# Fitting a nanobody to the helix and strands of a DUF4242 domain

A protein surface that mixes opposite charges with oily side chains poses an awkward problem. Each charge that a binder covers loses its water and needs a replacement partner, while the nonpolar groups next door call for a close fit. The site here, on a DUF4242 domain-containing protein from a Myxococcales bacterium, was of this kind, with a helix of mixed charge lying beside β-strands.

The target sequence, possibly one domain of the full protein: MVVFEVYLTPGANPEELFTRETLEETRAKVMTLEEAERSGLSGFKPTEHPGELRLVMCDDREARFVHMRLEGSGIVSSFRGHEVDAELR

The starting nanobody: EVQLQESGGGLVQAGGSLRLSCAASGSIEGYDILGWYRQAPGKQREVVAVIFKSGRKFYVDSVKGRFTISRDNAKNTVYLQMNSLKPEDTAVYYCNVNRWSSPNYSEWGKGTLVTVSS

In silico complex, binder last:
């Protein structure tokens, strides 16, 4: 699995990060830090404003596609990717 | 920051083997994911195999057990060993490198053609 730490631009709507079609095709999950912790994903600490942080989890197959979407997004101020061994429940 | 050049493509009979090389113009140690992708005529580019910075590997189901990705950091090169080739493996094969930390970076090679005849 891969997790991206994604900081949104201030005032951005998180639902605009991916289309519903893209989420269905990739099975990527977009979570707040709180949602991720409830799902068993831990060890992420905000380095910027926590309310703007989203964790995007995807399968290894989709990692390059998700990276491309984040890099091309007009509502992403910065992001960083991590390999994770845990599967999300 | 780097240029990538693939080599090792060509014409091979079904059941044969090829080894692809992706030579980088600089160090590959700083990249989080390096991989091979392919594009068959009339199809979209798809993942074949990737190797993560940790050494962990991923293969698409259609190539598992037949293809092996590897890297040589001293030579700044990524390899794809392709065994038991099938006509459906016919495609242009592309190398890609990604860095997920700041600054983010992604670069593609020019591609190498693999043709598998039946």
């Amino acid at each position: 699995m891969v997790v991206f730490e994604v900081y949104l631009t201030p005032g951005a709507n998180p639902e605009e990060l991916f289309t519903r079609e893209t989420l269905e095709e990739t099975r990527a999950k977009v979570m707040t830090l709180e949602e991720a912790e409830r799902s068993g994903l831990s060890g992420f600490k905000p380095t910027e404003h926590p309310g703007e942080l989203r964790l995007v989890m995807c399968d290894d197959r989709e990692a390059r596609f998700v990276h491309m979407r984040l890099e091309g997004s007009g509502i992403v101020s910065s992001f960083r990717g991590h390999e994770v061994d845990a599967e999300l429940r | 920051e780097v240029q990538l050049q693939e080599s090792g493509g060509g014409l091979v009979q079904a059941g044969g083997s090829l080894r692809l090389s992706c030579a980088a113009s600089g160090s590959i140690e700083g990249y989080d994911i390096l991989g091979w992708y392919r594009q068959a005529p009339g199809k979209q580019r798809e993942v074949v195999a990737v190797i993560f910075k940790s050494g962990r590997k991923f293969y698409v189901d259609s190539v598992k057990g037949r293809f092996t990705i590897s890297r040589d950091n001293a030579k700044n090169t990524v390899y794809l060993q392709m065994n038991s080739l099938k006509p459906e493996d016919t495609a242009v094969y592309y190398c890609n490198v990604n860095r997920w930390s700041s600054p983010n970076y992604s670069e593609w090679g020019k591609g190498t053609l693999v043709t598998v005849s039946s």

All structures were computed, and every statement about binding comes from scoring those models, with nothing measured. Numbering runs sequentially along each chain and follows no antibody scheme.

In the starting model, the nanobody's CDR2 faced target D60, R61 and E83, while CDR3 reached across target H67 to the strand around G81. A script chose the mutations, and each step was compared with the parent sequence, meaning the best design up to then. Mutated residues always belong to the nanobody, and the residues they touch belong to the target.

## CDR2 and the acidic patch

Step 1 was F52G+S54D. F52 had rested against target V2, D60 and E83, and S54 had hydrogen-bonded to E83 through both backbone and side chain. Predicted binding was far weaker, with no reliable pose. Glycine probably left a hollow while aspartate set one negative charge against another, though their shares of the loss could not be separated.

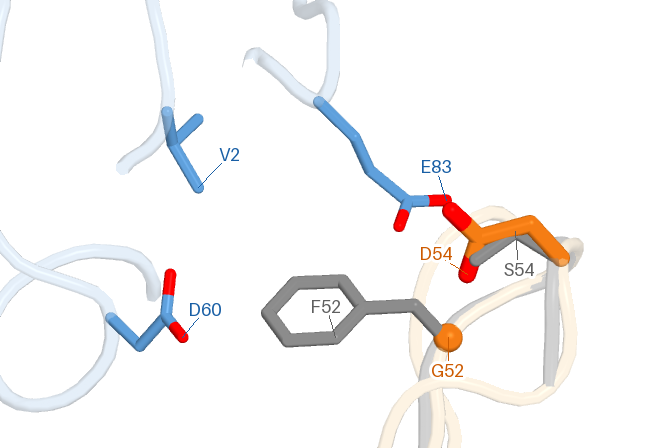
F52G+S54D overlaid on the parent pose near V2, D60 and E83, with old side chains gray, new ones orange and target residues blue. Here and below, any dashes link polar atoms that lie close in one sampled model; some don't hold up in repeat predictions, and the text doesn't count them.

Step 2, K53Y+N96M, changed residues that only grazed the target, K53 at E83 and N96 at R64. The pair was predicted to destabilize the complex severely, and no convincing model emerged. Such light contacts explained little, although losing a positive charge near E83 may have contributed.

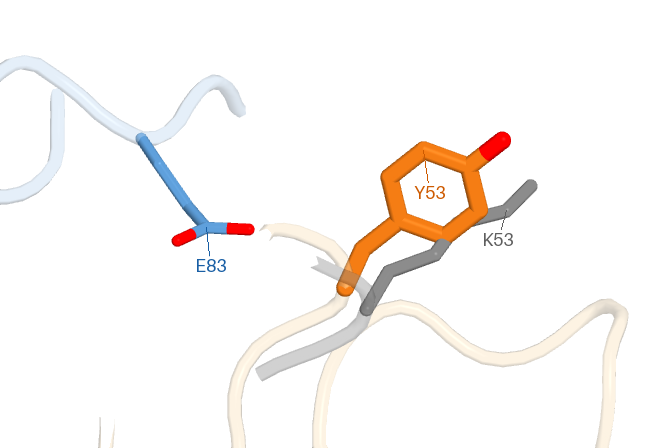
K53Y overlaid on the parent pose beside target E83.

Step 3 tried R56K alone, at an arginine that formed salt bridges with target D60 and E83. The variant was far inferior by the score and could not be placed with confidence. Lysine kept the charge, so the site probably also depended on arginine's reach and its flat guanidinium group, which can donate hydrogen bonds in several directions.

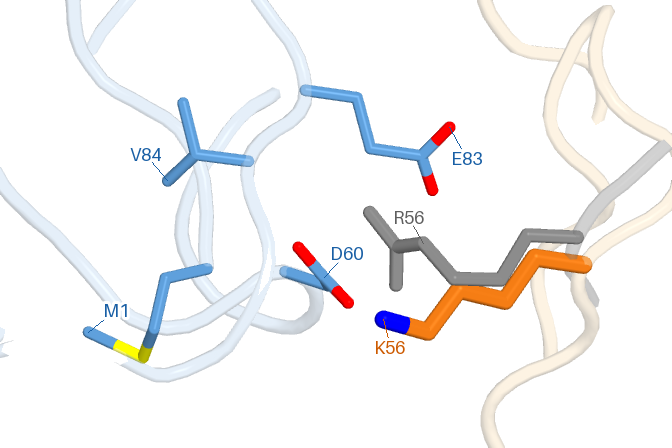
R56K with target M1, D60, E83 and V84.

## CDR2 and CDR3 across the site

Step 4 combined R56L+S101D+N104F. Besides the salt bridges of R56, this involved S101 against target R80 and N104 against F79. The set was predicted to be strongly deleterious and gave no dependable pose. Leucine cannot pair with carboxylates, which may have been reason enough, so little could be learned about the CDR3 mutations.

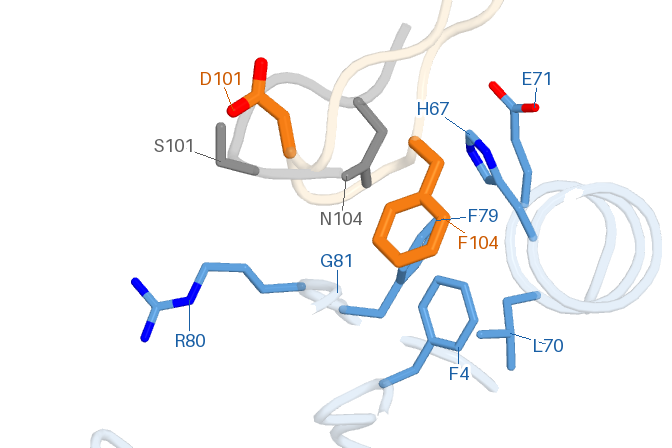
N104F and S101D overlaid on the parent pose near target H67, E71, F79 and R80.

In step 5, F58W+S101G+S106A, F58 had lain against target D60 and R61, S101 had touched R80, and S106 had no lasting contact. Predicted binding became much weaker, and the binding geometry was unresolved. A bulkier ring may have crowded the start of the helix, or glycine may have loosened CDR3.

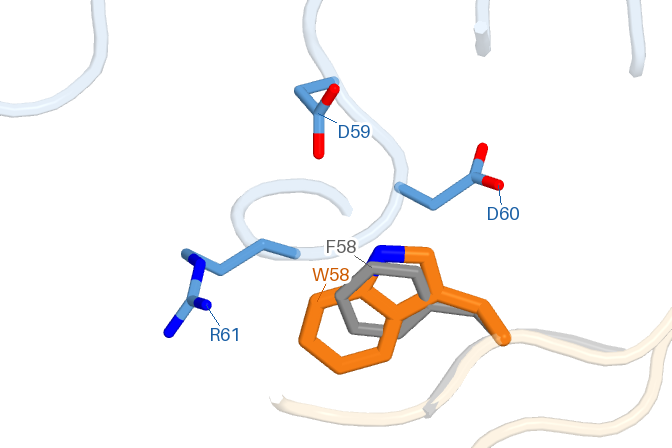
F58W overlaid on the parent pose beside target D59, D60 and R61.

Step 6 isolated K53H, at the lysine that brushed target E83. This was predicted to diminish binding sharply, leaving no trustworthy pose. Like the earlier tyrosine, histidine is a ring with little or no charge at neutral pH, so lysine's charge or flexibility may have mattered more than its faint contact suggested.

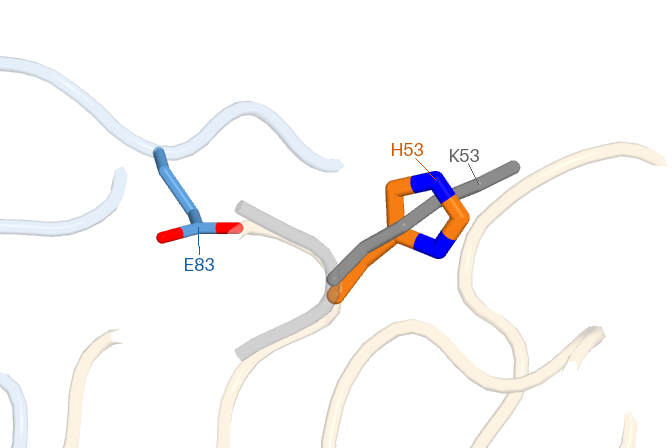
K53H beside target E83.

Step 7 made S54E, replacing the serine that hydrogen-bonded to target E83. By the score it was greatly inferior, again without a settled pose. Both acids tried here had now accompanied large losses, consistent with repulsion from E83 and the removal of a small hydrogen-bond donor.

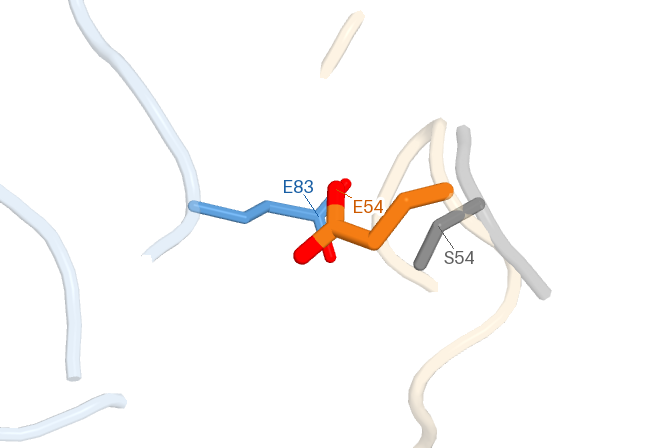
S54E overlaid on the parent pose beside target E83.

Step 8, Y105G, removed a CDR3 tyrosine that only skimmed target H67. Predicted binding was weaker, and the pose was uncertain. That contact hardly accounted for the result; glycine may instead have made the loop too flexible.

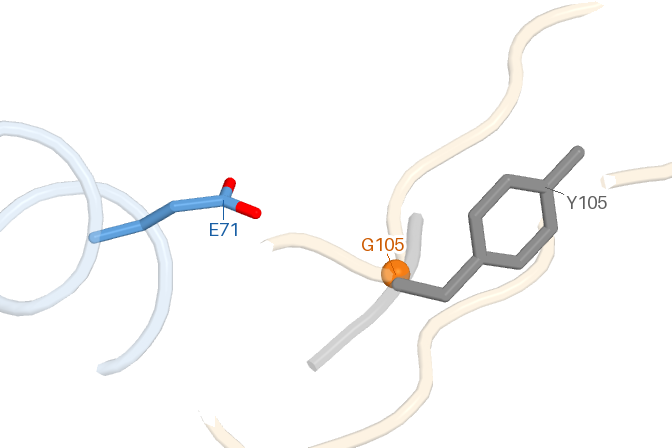
Y105G shown with target E71.

Step 9 brought together F52L+F58D+Y105N. F52 had covered target V2, D60 and E83, F58 had leaned on D60 and R61, and Y105 had the marginal contact with H67. The combination was predicted to boost binding and became the parent sequence.

L52 kept the contacts with D60 and E83 but not V2. D58 still lay against D60 and R61 and added a salt bridge to R61, while N105 had no steady partner. Elsewhere, nanobody Y37, V47 and V50 gained contacts with target F65, R61 and D60 respectively, and nanobody N104 left F79. Smaller side chains may have let the nanobody settle closer, helped by the new charge pair, but no single mutation could be credited.

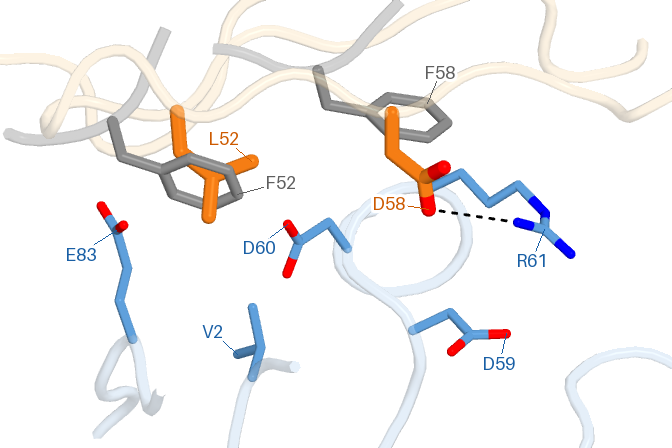
F58D and F52L with target V2, D59, D60, R61 and E83.

## Around E83 and the chain's N-terminus

Step 10 was D32V+L52M+R56F. D32 in CDR1 lay at the fringe of target E83, and L52 sat against D60 and E83. In this parent, R56 formed salt bridges with D60, E83 and D85 and hydrogen-bonded to the backbone of M1 and V84. The mutations were predicted to destabilize the complex greatly, with no credible pose. Phenylalanine could supply none of those polar bonds, making it the likeliest cause.

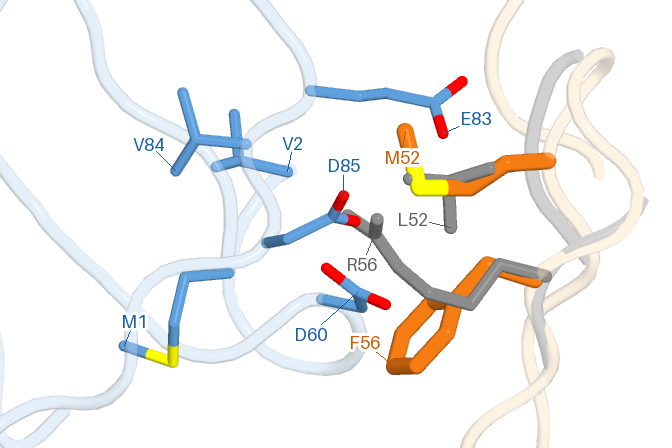
R56F and L52M overlaid on the parent pose near target M1, D60, E83, V84 and D85.

Step 11, K53Y+R56H, changed the same arginine along with K53, whose backbone now hydrogen-bonded to target E83. The variant was far inferior by the score, and its placement was unreliable. Histidine was probably too short for arginine's network, and the pair stripped positive charge from a loop facing acids.

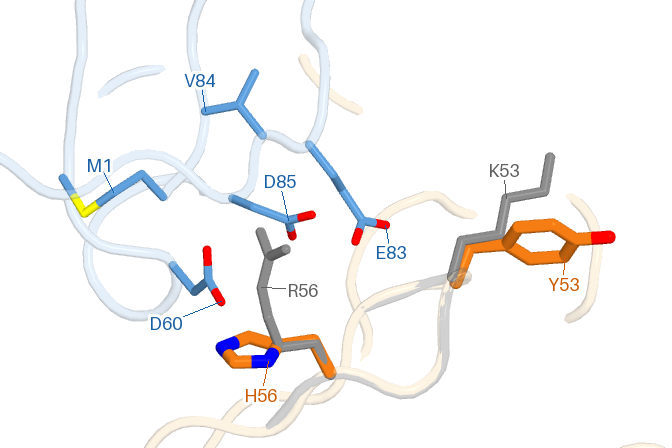
R56H and K53Y overlaid on the parent pose near target M1, D60, E83, V84 and D85.

Step 12 tested D32Y+R99L+S101T, at residues in glancing contact with target E83, H67 and R80 respectively. Predicted binding was far weaker, and no pose stood out. The contacts offered no clear explanation, though these residues may have helped to shape their loops.

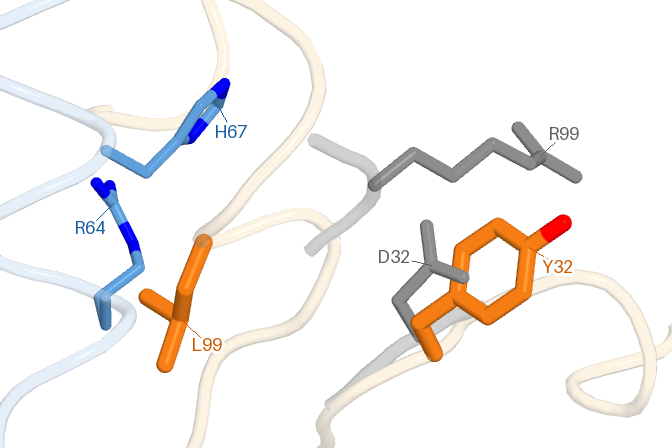
D32Y and R99L overlaid on the parent pose near target R64 and H67.

## CDR3 along the helix

Step 13 introduced N104P, where asparagine had made only passing contact with target H67 and E71. The mutation was predicted to be beneficial and joined the parent sequence. P104 packed against E71, and nanobody N96 traded its hydrogen bond to target R64 for a packing contact. Proline restricts the backbone, so it plausibly held CDR3 in a shape suited to the helix while offering it a compact nonpolar ring.

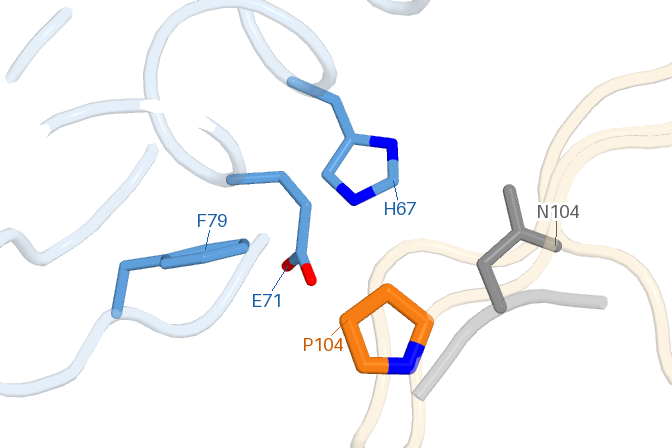
N104P with target H67, E71 and F79.

Step 14 paired P103K+S106D. P103 had no persistent contact, whereas S106 by now rested on target M68. Together they were predicted to stabilize the complex, and both were carried forward. K103 lay against E71, while D106 only grazed R64 and M68. Each new charge sat near an opposite one on the helix, which may have helped, although neither formed a salt bridge and neither was tested alone.

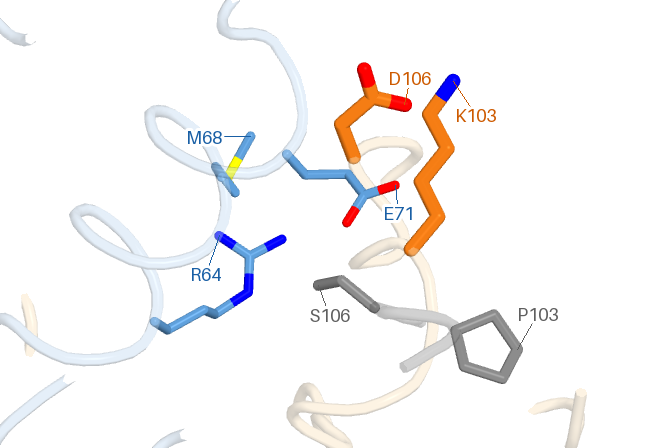
S106D and P103K near target R64, M68 and E71, with the previous binder overlaid on the new pose.

Step 15 was D32I+L52N+P104V. D32 was still at the edge of target E83, L52 touched D60 and E83, and P104 now nestled against H67, M68 and E71. This set was predicted to be highly deleterious and yielded no firm pose. Valine may have relaxed the loop, and asparagine may have been a poor substitute for leucine's nonpolar bulk.

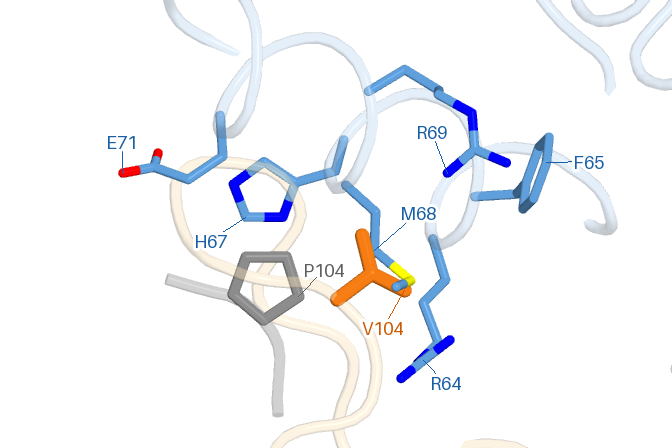
P104V overlaid on the parent pose along the target helix, including H67, M68 and E71.

## The helix and strand edges

Step 16 made R56F on its own. In the current parent, R56 paired with target D60 and hydrogen-bonded to the backbone of M1 and V84. The mutation was predicted to diminish binding greatly. The nanobody shifted, with F56 lying against D60 and R61. Nanobody V47 moved from target R61 to R64, I33 also met R64, S54 hydrogen-bonded to D60, and V50 lost D60 and R61. The arginine had apparently been holding CDR2 in register, a job that the new contacts did not replace.

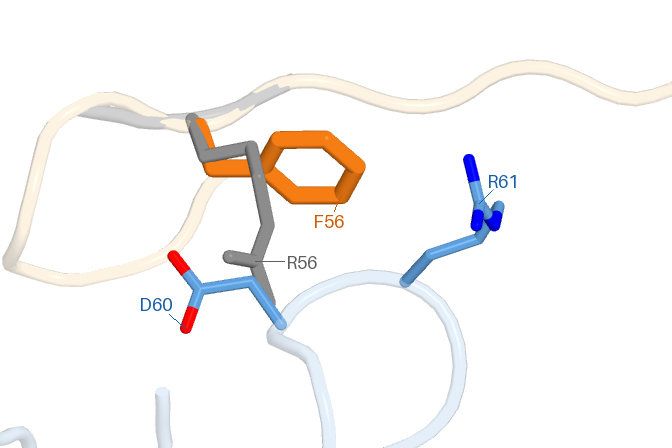
R56F near target D60 and R61, with the previous binder overlaid on the new pose.

Step 17, D32G+R56S, altered the aspartate bordering target E83 and the arginine linking D60 to M1 and V84. Predicted binding was much weaker, with no well-defined pose. Serine can donate a hydrogen bond, but it is uncharged and was probably too short to reach these partners.

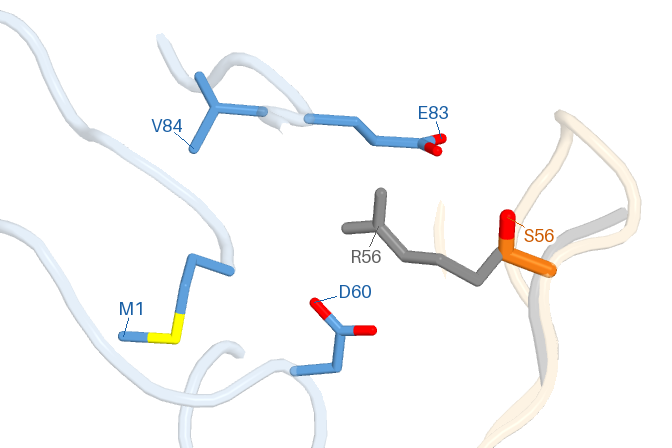
R56S overlaid on the parent pose near target M1, D60, E83 and V84.

Step 18 combined L52T+W100S+P104S. L52 touched target D60 and E83, and P104 touched H67, M68 and E71. W100 lay among F4, A63, H67 and G81, with a backbone hydrogen bond to H67. The result was far inferior by the score and lacked a reliable pose. Removing the indole probably emptied the space between helix and strands, though two other packing residues changed with it.

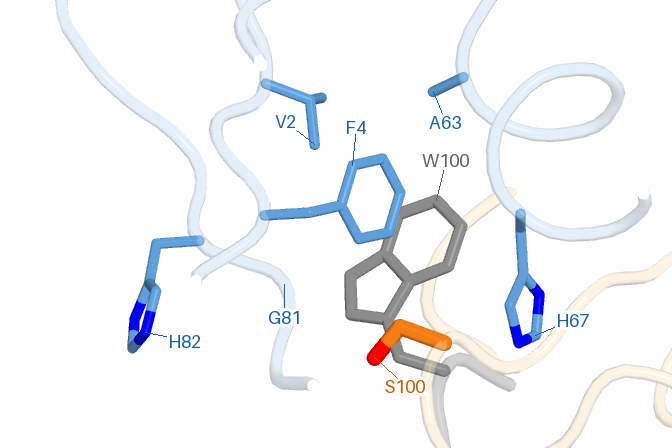
W100S overlaid on the parent pose among target V2, F4, A63, H67, G81 and H82.

Step 19 was R56A+S102P+P104E. R56 had its bonds to target D60, M1 and V84, the backbone of S102 hydrogen-bonded to H67, and P104 lay on the helix. These mutations were predicted to destabilize the complex severely, and no pose could be trusted. Each was a plausible liability: alanine erased arginine's network, proline constrained a bonded stretch of backbone, and glutamate brought a like charge toward E71.

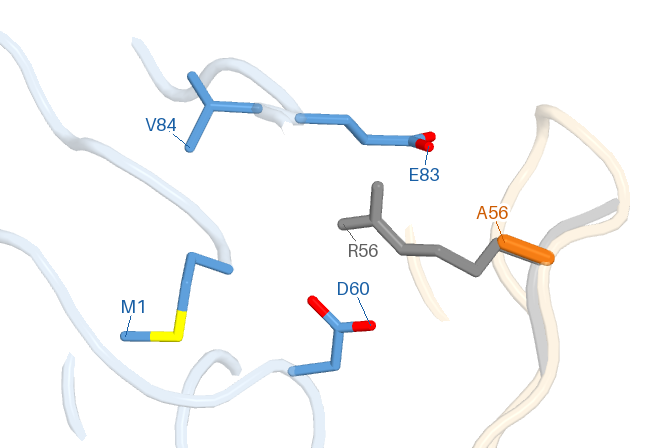
R56A overlaid on the parent pose near target M1, D60, E83 and V84.

## The whole interface

The best design was the one from step 14, carrying F52L+F58D+P103K+N104P+Y105N+S106D. Its predicted binding was far stronger than that of the starting nanobody, and its interface was modelled with confidence.

Its sequence: EVQLQESGGGLVQAGGSLRLSCAASGSIEGYDILGWYRQAPGKQREVVAVILKSGRKDYVDSVKGRFTISRDNAKNTVYLQMNSLKPEDTAVYYCNVNRWSSKPNDEWGKGTLVTVSS

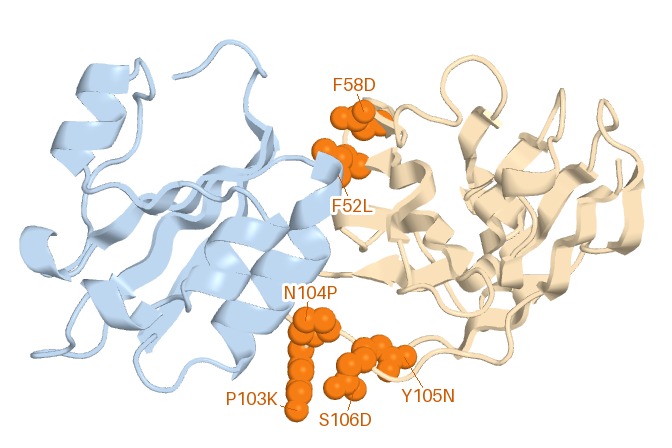
The final complex, with the target pale blue, the binder pale orange and side chains that differ from the start as orange spheres.

At the target's acidic patch, the predictions favored arginine at binder position 56, reaching D60 and the backbone of M1 and V84. Every variant that replaced it fared far worse, even the lone change to lysine. They also favored keeping K53 and the small donor S54 beside target E83, with a nonpolar side chain such as leucine at 52.

Near target R61, the favored design used compact valines at 47 and 50 and acidic residues nearby. In the final model the salt bridge to R61 came from the nanobody's own D61, while D58 packed against R61 uncomfortably close to target D59 and D60, so the value of that aspartate remained uncertain.

Along the helix, the predictions favored proline at 104 against target H67, M68 and E71, with K103 and D106 supported only as a pair. Binder W100 filled the space beside target F4 and A63, N98 and the backbone of S102 hydrogen-bonded to H67, and W108 covered R64, although none of these was tested alone. The models argued against acids at 54, rings at 53, glycine at 105 and, above all, giving up the arginine at 56.